Side-chain substitutions in an antibody Fv directed at ribosomal protein uL24

The target is large ribosomal subunit protein uL24 from Roseiflexus sp.: MHVKTGDEVLIITGKDRGKRGKIKEARPKEQRVIVEGLNIVKRHMKPRGPTRPGGIIEMEAPIHVSNVMLICPTCGRASRTGHRFLEETDHKGRPKKVRYCKACDAVIDE

The starting Fv, numbered sequentially along each chain, with prefixes H: (heavy) and L: (light) distinguishing its residues from the target's, is: VH: QVQLVQSGAEVKKPGASVKVSCKAFGYTFTKSVIHWVRQAPGQGLEWVGWIDPKDGKTNYAQKFQGRVTMTRDTSISTAYMELSRLRSDDTAVYYCARFDAGPELKVIWGQGTMVTVSS VL: DIQMTQSPSSVSASVGDRVTIACRASESIIILLNWYQQRPGKAPQLLIYAANQLASGVPSRFSGSGSGTDFTLTINSLQPEDFATYYCQQDLDDPLTFGGGTKLEIK

Co-folded model of the target and the binder:
Amino acid sequence: MHVKTGDEVLIITGKDRGKRGKIKEARPKEQRVIVEGLNIVKRHMKPRGPTRPGGIIEMEAPIHVSNVMLICPTCGRASRTGHRFLEETDHKGRPKKVRYCKACDAVIDE
Amino acid sequence: QVQLVQSGAEVKKPGASVKVSCKAFGYTFTKSVIHWVRQAPGQGLEWVGWIDPKDGKTNYAQKFQGRVTMTRDTSISTAYMELSRLRSDDTAVYYCARFDAGPELKVIWGQGTMVTVSS
Amino acid sequence: DIQMTQSPSSVSASVGDRVTIACRASESIIILLNWYQQRPGKAPQLLIYAANQLASGVPSRFSGSGSGTDFTLTINSLQPEDFATYYCQQDLDDPLTFGGGTKLEIK
């Protein structure tokens, strides 16, 4: 996925299009993310014991990653990302792979 | 309060150079790119380029390649744009601007610097 | 480079009128379109971003719409302070490019 937990993203489709939010949780298997405060849905929850009361609860529903764009922390623009290898290596001697912003060429992964 | 304060108006002759400053207040200077945009009298807005204050990386519009140099001094939170070999059609107000990537977009403009090039 | 074409170049209108300004990109910019208002002698100010999101402090009589290549700015019930020049700007790719402007004048 082109986005990770902690990234700021722009929603590009649907009811929240044009809004921004921070990724709270990434779900790579589903190709979905949960964005803080966005894609709010109402669910009826049944009581599940004395400490888990039921009722109508608002919660963030997952958003497919094709519907988000990364907000670059350096330039502030919603941008496409690329990958590049740094001269730095990991503990196995492999070149470290990072995302970069295609709008300003800044490394996104620190 | 986030603010960009630019240097004062300049009058130059053709062939000279001008260096406009843009001092940042109220945020961490090295965390945001500074754009430069100009506007000739009675004309629209024209992007000149940007500088990343963190490492000094720049990108210039093709029209200005070879004549513009953008620099910064992180110790005083100030960006600079220098334009050389001035022509009369470089007469414009020059703005610096910062894009804030928070929960909503906020664009902060400097007050503008009038550069007049006349023979 | 992404070319931004703005129309009309000027509009003459009265207080209370509804005005629509068009902006077209030469290729898709998704929703990465900003609108700026510029009063004479002042720096531009952000009015709308991401095609349809009002910037902080902007009155609800302003609205934006569109995606891809075709975008509009609408001002409902013009006020005296709305007589200014309006610019669209794409924020997808460098060089950042602006529309030619629409000067909104009092009739």

All structures and binding changes described here are computational predictions, not observations.

The first candidate is L:I30W, and the call is that predicted binding is down. L:Ile30 in CDR-L1 rests against Ile12 and Met69, whereas with tryptophan the binder cannot be placed reliably. This hydrophobic patch may lack room for an indole ring.

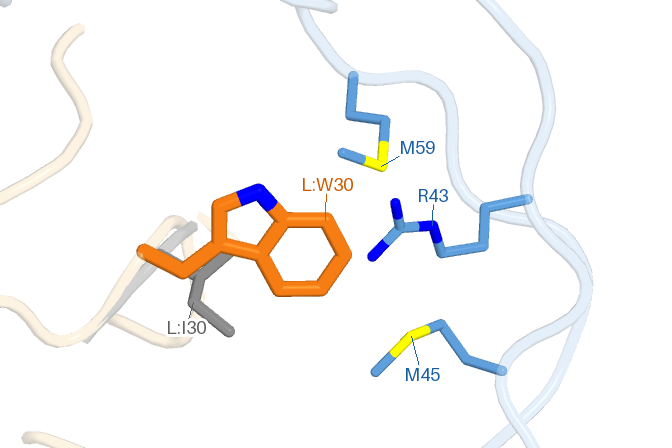
L:I30W with Arg43, Met45 and Met59, the old binder superimposed on the new pose (old side chain gray, new orange, target residues blue). These views use one predicted model apiece and draw its polar contacts as dashes; the discussion ignores those that don't recur across predictions.

In the model, L:L96D renders the binder less sticky than the parent sequence, meaning the best design so far. L:Leu96 in CDR-L3 only grazes Arg77, and aspartate leaves the binding mode uncertain. Partly burying a carboxylate may cost more than the nearby arginine repays.

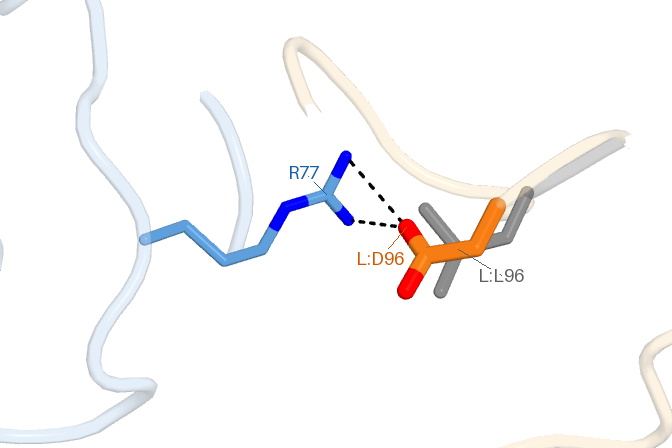
L:L96D with Arg77.

The H:P103E/L:L96D variant is predicted to engage the target less strongly than the parent sequence. The marginal contacts of H:Pro103 in CDR-H3 with Glu8 and Arg20, and of L:Leu96 with Arg77, give way to an ill-defined complex. Since L:L96D is unfavorable alone, the glutamate evidently fails to rescue it, but its own effect is unknown.

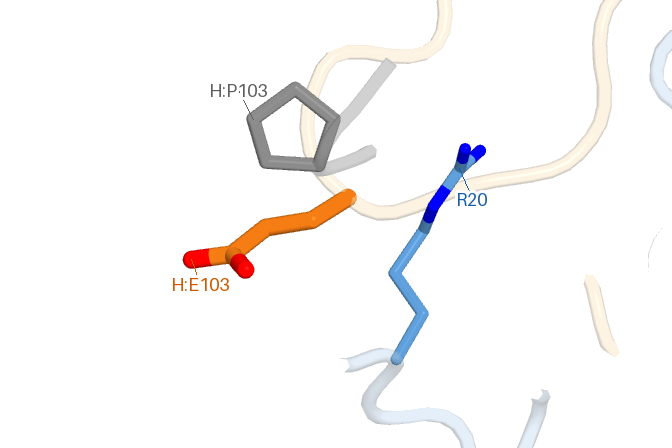
H:P103E with Arg20, the old binder superimposed on the new pose.

For L:A50N, computed binding is down. L:Ala50 in CDR-L2 lies against Gly18, and no dependable pose emerges with asparagine. Such close approach to the target backbone probably suits a methyl group better than a larger, polar amide.

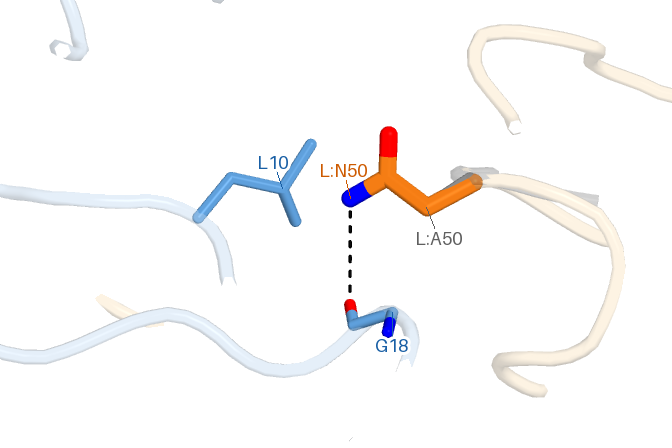
L:A50N with Leu10 and Gly18.

H:K31N/L:D94W is expected to loosen the binder's hold. Beforehand, H:Lys31 in CDR-H1 brushes Pro73 and Thr74, and L:Asp94 in CDR-L3 forms a salt bridge with Arg77; afterward, the pose is uncertain. Exchanging that acid for a bulky ring is a plausible cause, although the two effects cannot be separated.

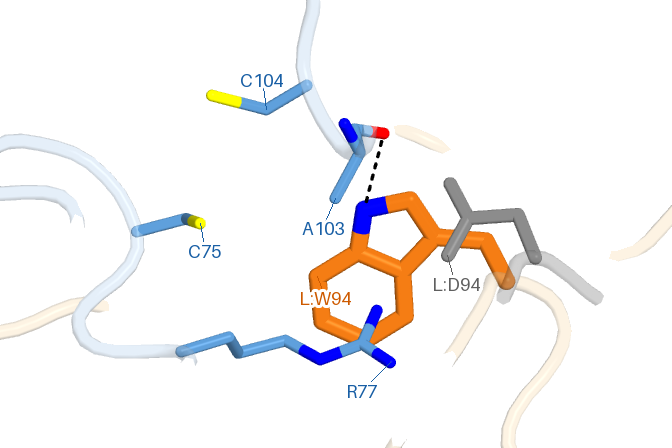
L:D94W with Cys75, Arg77, Ala103 and Cys104.

The H:F99Y/H:P103R variant is predicted to engage the target far more strongly, and becomes the parent sequence. In CDR-H3, H:Phe99 scarcely reaches Cys75, whereas H:Tyr99 packs against Arg77, a pairing that suits an aromatic ring. H:Arg103, like the proline, only skims Glu8 and Arg20, and elsewhere L:Asp93 gains a salt bridge to Arg80. The contacts point toward the tyrosine, but neither substitution is tested alone.

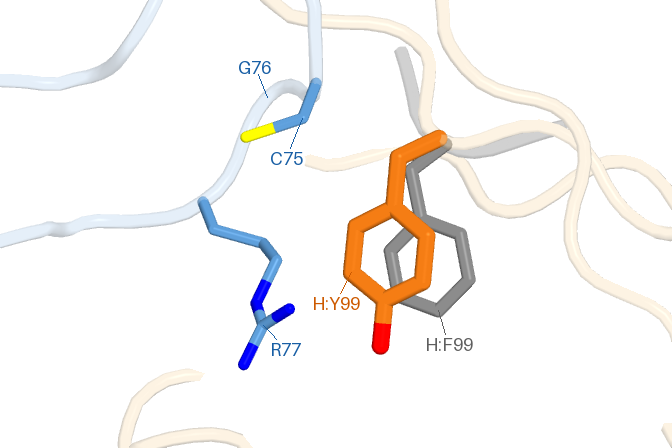
H:F99Y with Cys75, Gly76 and Arg77.

The call for L:D94Q is that predicted binding is flat, so the aspartate stays. Glutamine trades the Arg77 salt bridge for a hydrogen bond to the Ala103 backbone, and L:Asp93 loses Arg80. New contacts may compensate: H:Lys57 bonds to the Asp105 backbone, while H:Arg103 meets Gly21 and pairs with Glu36.

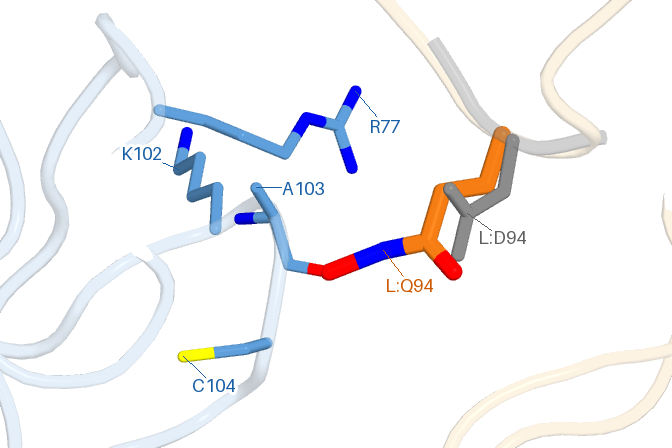
L:D94Q with Arg77, Lys102, Ala103 and Cys104.

As modelled, H:W50I makes the binder less sticky. H:Trp50 in CDR-H2 rests on Cys104, but isoleucine keeps no stable contact, presumably because it is too short. The bridge from L:Asp93 to Arg80 also goes. New hydrogen bonds, from H:Lys57 to the Cys104 and Asp105 backbones and from the L:Leu92 backbone to Arg77, do not make up the difference.

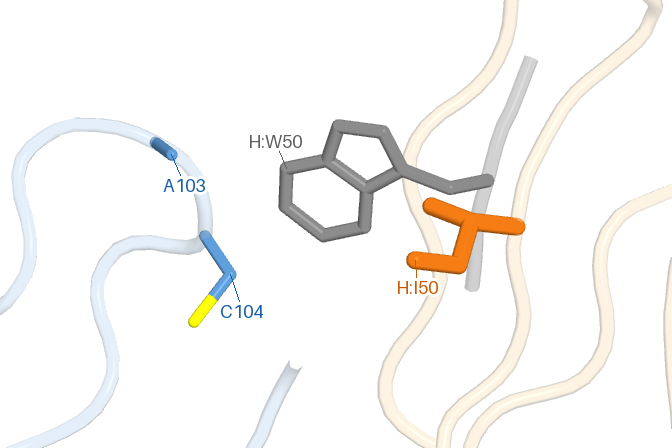
H:W50I with Ala103 and Cys104.

The H:D55K variant is computed to bind far more strongly than the parent sequence, and replaces it. Neither side chain at this CDR-H2 position touches the target steadily, and the backbone of framework residue L:Gly66 loses its hydrogen bond to Arg17, so contacts do not explain the gain. Longer-range electrostatics might: neighboring H:Lys54 and H:Lys57 face Glu110 and Asp105, an acidic surface that should favor a more positive loop.

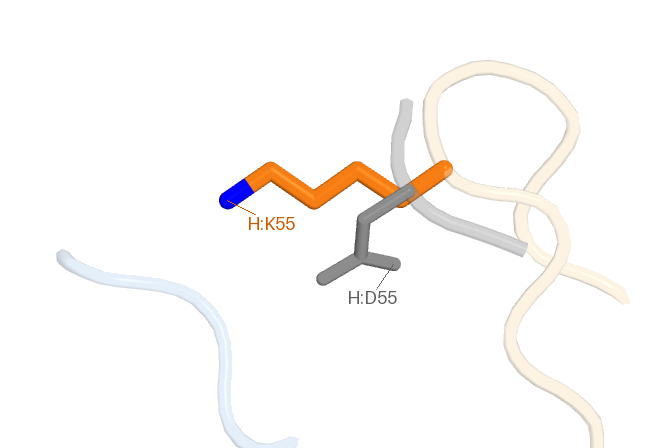
H:D55K, with no target residue near enough to draw.

With L:Q53T, predicted binding is essentially level, and the substitution is not kept. L:Gln53 in CDR-L2 hydrogen-bonds to the Arg17 backbone and lies along Gly18 and Lys19; threonine bonds to the Gly18 backbone instead. Other changes appear to cancel, with gains including L:Tyr49 against Arg20 and L:Ala50 against Leu10, and losses including L:Ile30 against Met69 and L:Leu32 against Ala78.

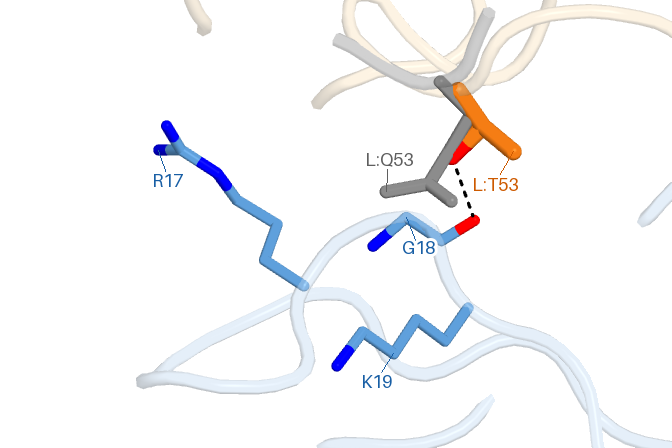
L:Q53T with Arg17, Gly18 and Lys19.

L:Q53N weakens the binder's modelled grip. Asparagine preserves the Arg17 bond and Gly18 packing but gives up Lys19. Contacts also shift in the heavy chain, where hydrogen bonds to Arg20 rearrange, H:Tyr99 leaves Gly76 and H:Lys57 stops packing against Asp105. Because threonine also forgoes Lys19 without penalty, these wider shifts may matter more than side-chain length.

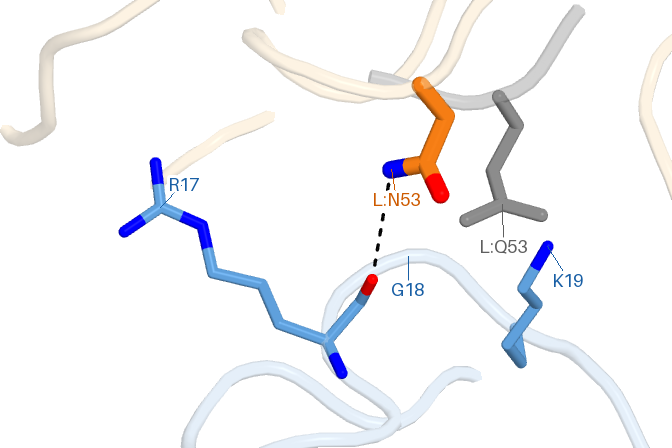
L:Q53N with Arg17, Gly18 and Lys19.

The H:K31Q variant is expected to engage the target about as strongly as the parent sequence, which is retained. Glutamine, like lysine, makes only glancing contact with Pro73 and Thr74, suggesting that charge matters little here. Gains elsewhere, such as H:Val33 against Cys104, accompany losses such as H:Ala101 against Gly76.

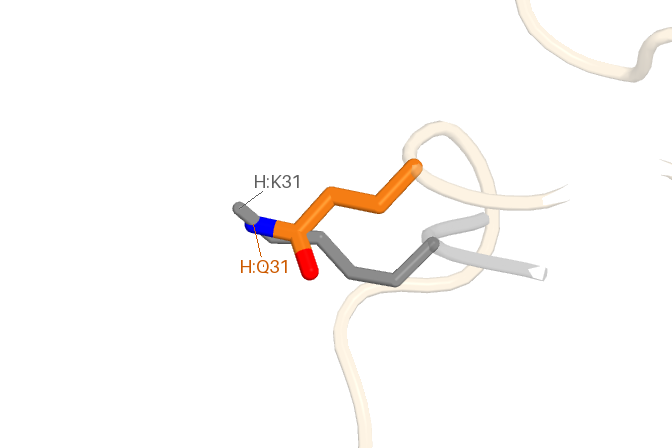
H:K31Q, with no target residue near enough to draw.

For H:V107I/L:L92D, predicted binding is slightly up, and both substitutions are carried forward. L:Leu92 in CDR-L3 lightly touches Arg77 and Arg80, whereas aspartate forms a salt bridge with Arg80. Neither H:Val107 nor H:Ile107 in CDR-H3 holds a target contact, and L:Leu32 loses Ala78. An acid beside two arginines is the more obvious explanation, though this candidate does not isolate it.

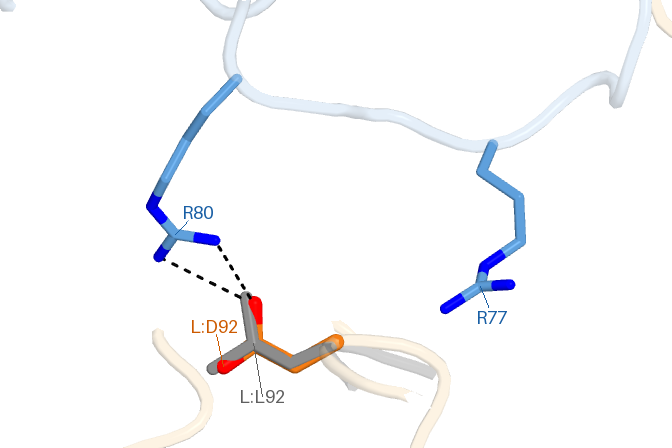
L:L92D with Arg77 and Arg80.

In the model, L:I31V/L:D91E leaves the binder less sticky. Shortening L:Ile31 in CDR-L1 keeps Ile12 and Arg17 but sacrifices Leu10. Lengthening L:Asp91 in CDR-L3 replaces its Arg77 salt bridge with a hydrogen bond from the binder backbone. H:Tyr99 also disengages from Gly76 and Arg77, although L:Ser67 gains a bond to Arg17. Either substitution could be responsible, but preserving charge evidently need not preserve a salt bridge.

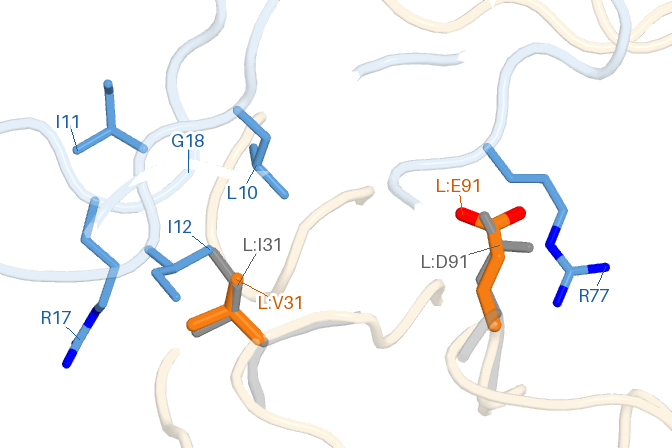
L:I31V/L:D91E with Leu10, Ile11, Ile12, Arg17, Gly18 and Arg77.

The H:D100V variant is predicted to engage the target more strongly than the parent sequence, and is adopted. Neither residue at this CDR-H3 position makes a lasting target contact, but H:Arg103 now packs against Glu8. The effect is probably indirect, through a change in the loop's shape or the removal of a negative charge.

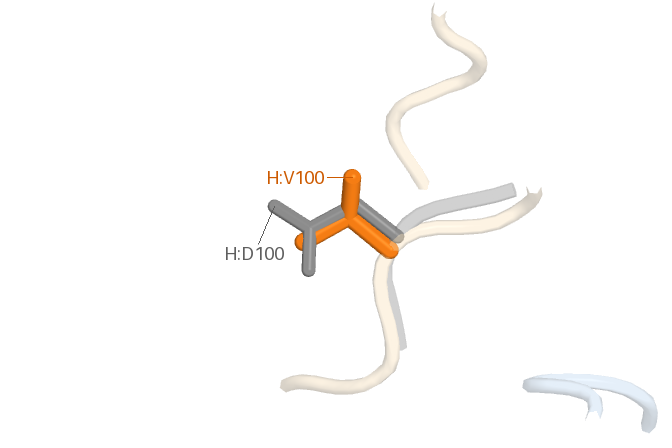
H:D100V, with no target residue near enough to draw.

The best design overall carries H:D55K/H:F99Y/H:D100V/H:P103R/H:V107I/L:L92D. Its interface is modelled with confidence, and its predicted binding is far better than that of the starting Fv. Its sequence is: VH: QVQLVQSGAEVKKPGASVKVSCKAFGYTFTKSVIHWVRQAPGQGLEWVGWIDPKKGKTNYAQKFQGRVTMTRDTSISTAYMELSRLRSDDTAVYYCARYVAGRELKIIWGQGTMVTVSS VL: DIQMTQSPSSVSASVGDRVTIACRASESIIILLNWYQQRPGKAPQLLIYAANQLASGVPSRFSGSGSGTDFTLTINSLQPEDFATYYCQQDDDDPLTFGGGTKLEIK

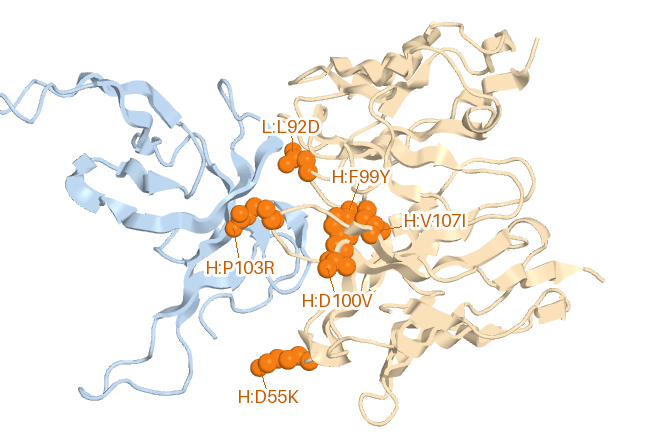
The final complex, with the target pale blue, the binder pale orange and the substituted side chains as orange spheres.

The predictions favor a binder that matches the target's charges region by region. Arg77 and Arg80 are met by L:Asp91, L:Asp92 and L:Asp94, the last replaceable by glutamine, with H:Tyr99 lying against Gly76 and Arg77. The acidic surface at Asp105 and Glu110 suits a basic loop bearing H:Lys54, H:Lys55 and H:Lys57, while Glu8 pairs with H:Arg103. Residues without steady contact also count, since H:Lys55 and H:Val100 each outperform aspartate.

For packing, the predictions favor a large aromatic at H:Trp50 over Cys104, a small side chain at L:Ala50 against Gly18, and aliphatic L:Ile30, L:Ile31 and L:Leu32 across Leu10, Ile12 and Met69. Glutamine or threonine serves at L:53, but asparagine is disfavored. The predictions also argue against tryptophan at L:30, asparagine at L:50, aspartate at L:96 and isoleucine at H:50, and against the pairs H:K31N/L:D94W and L:I31V/L:D91E.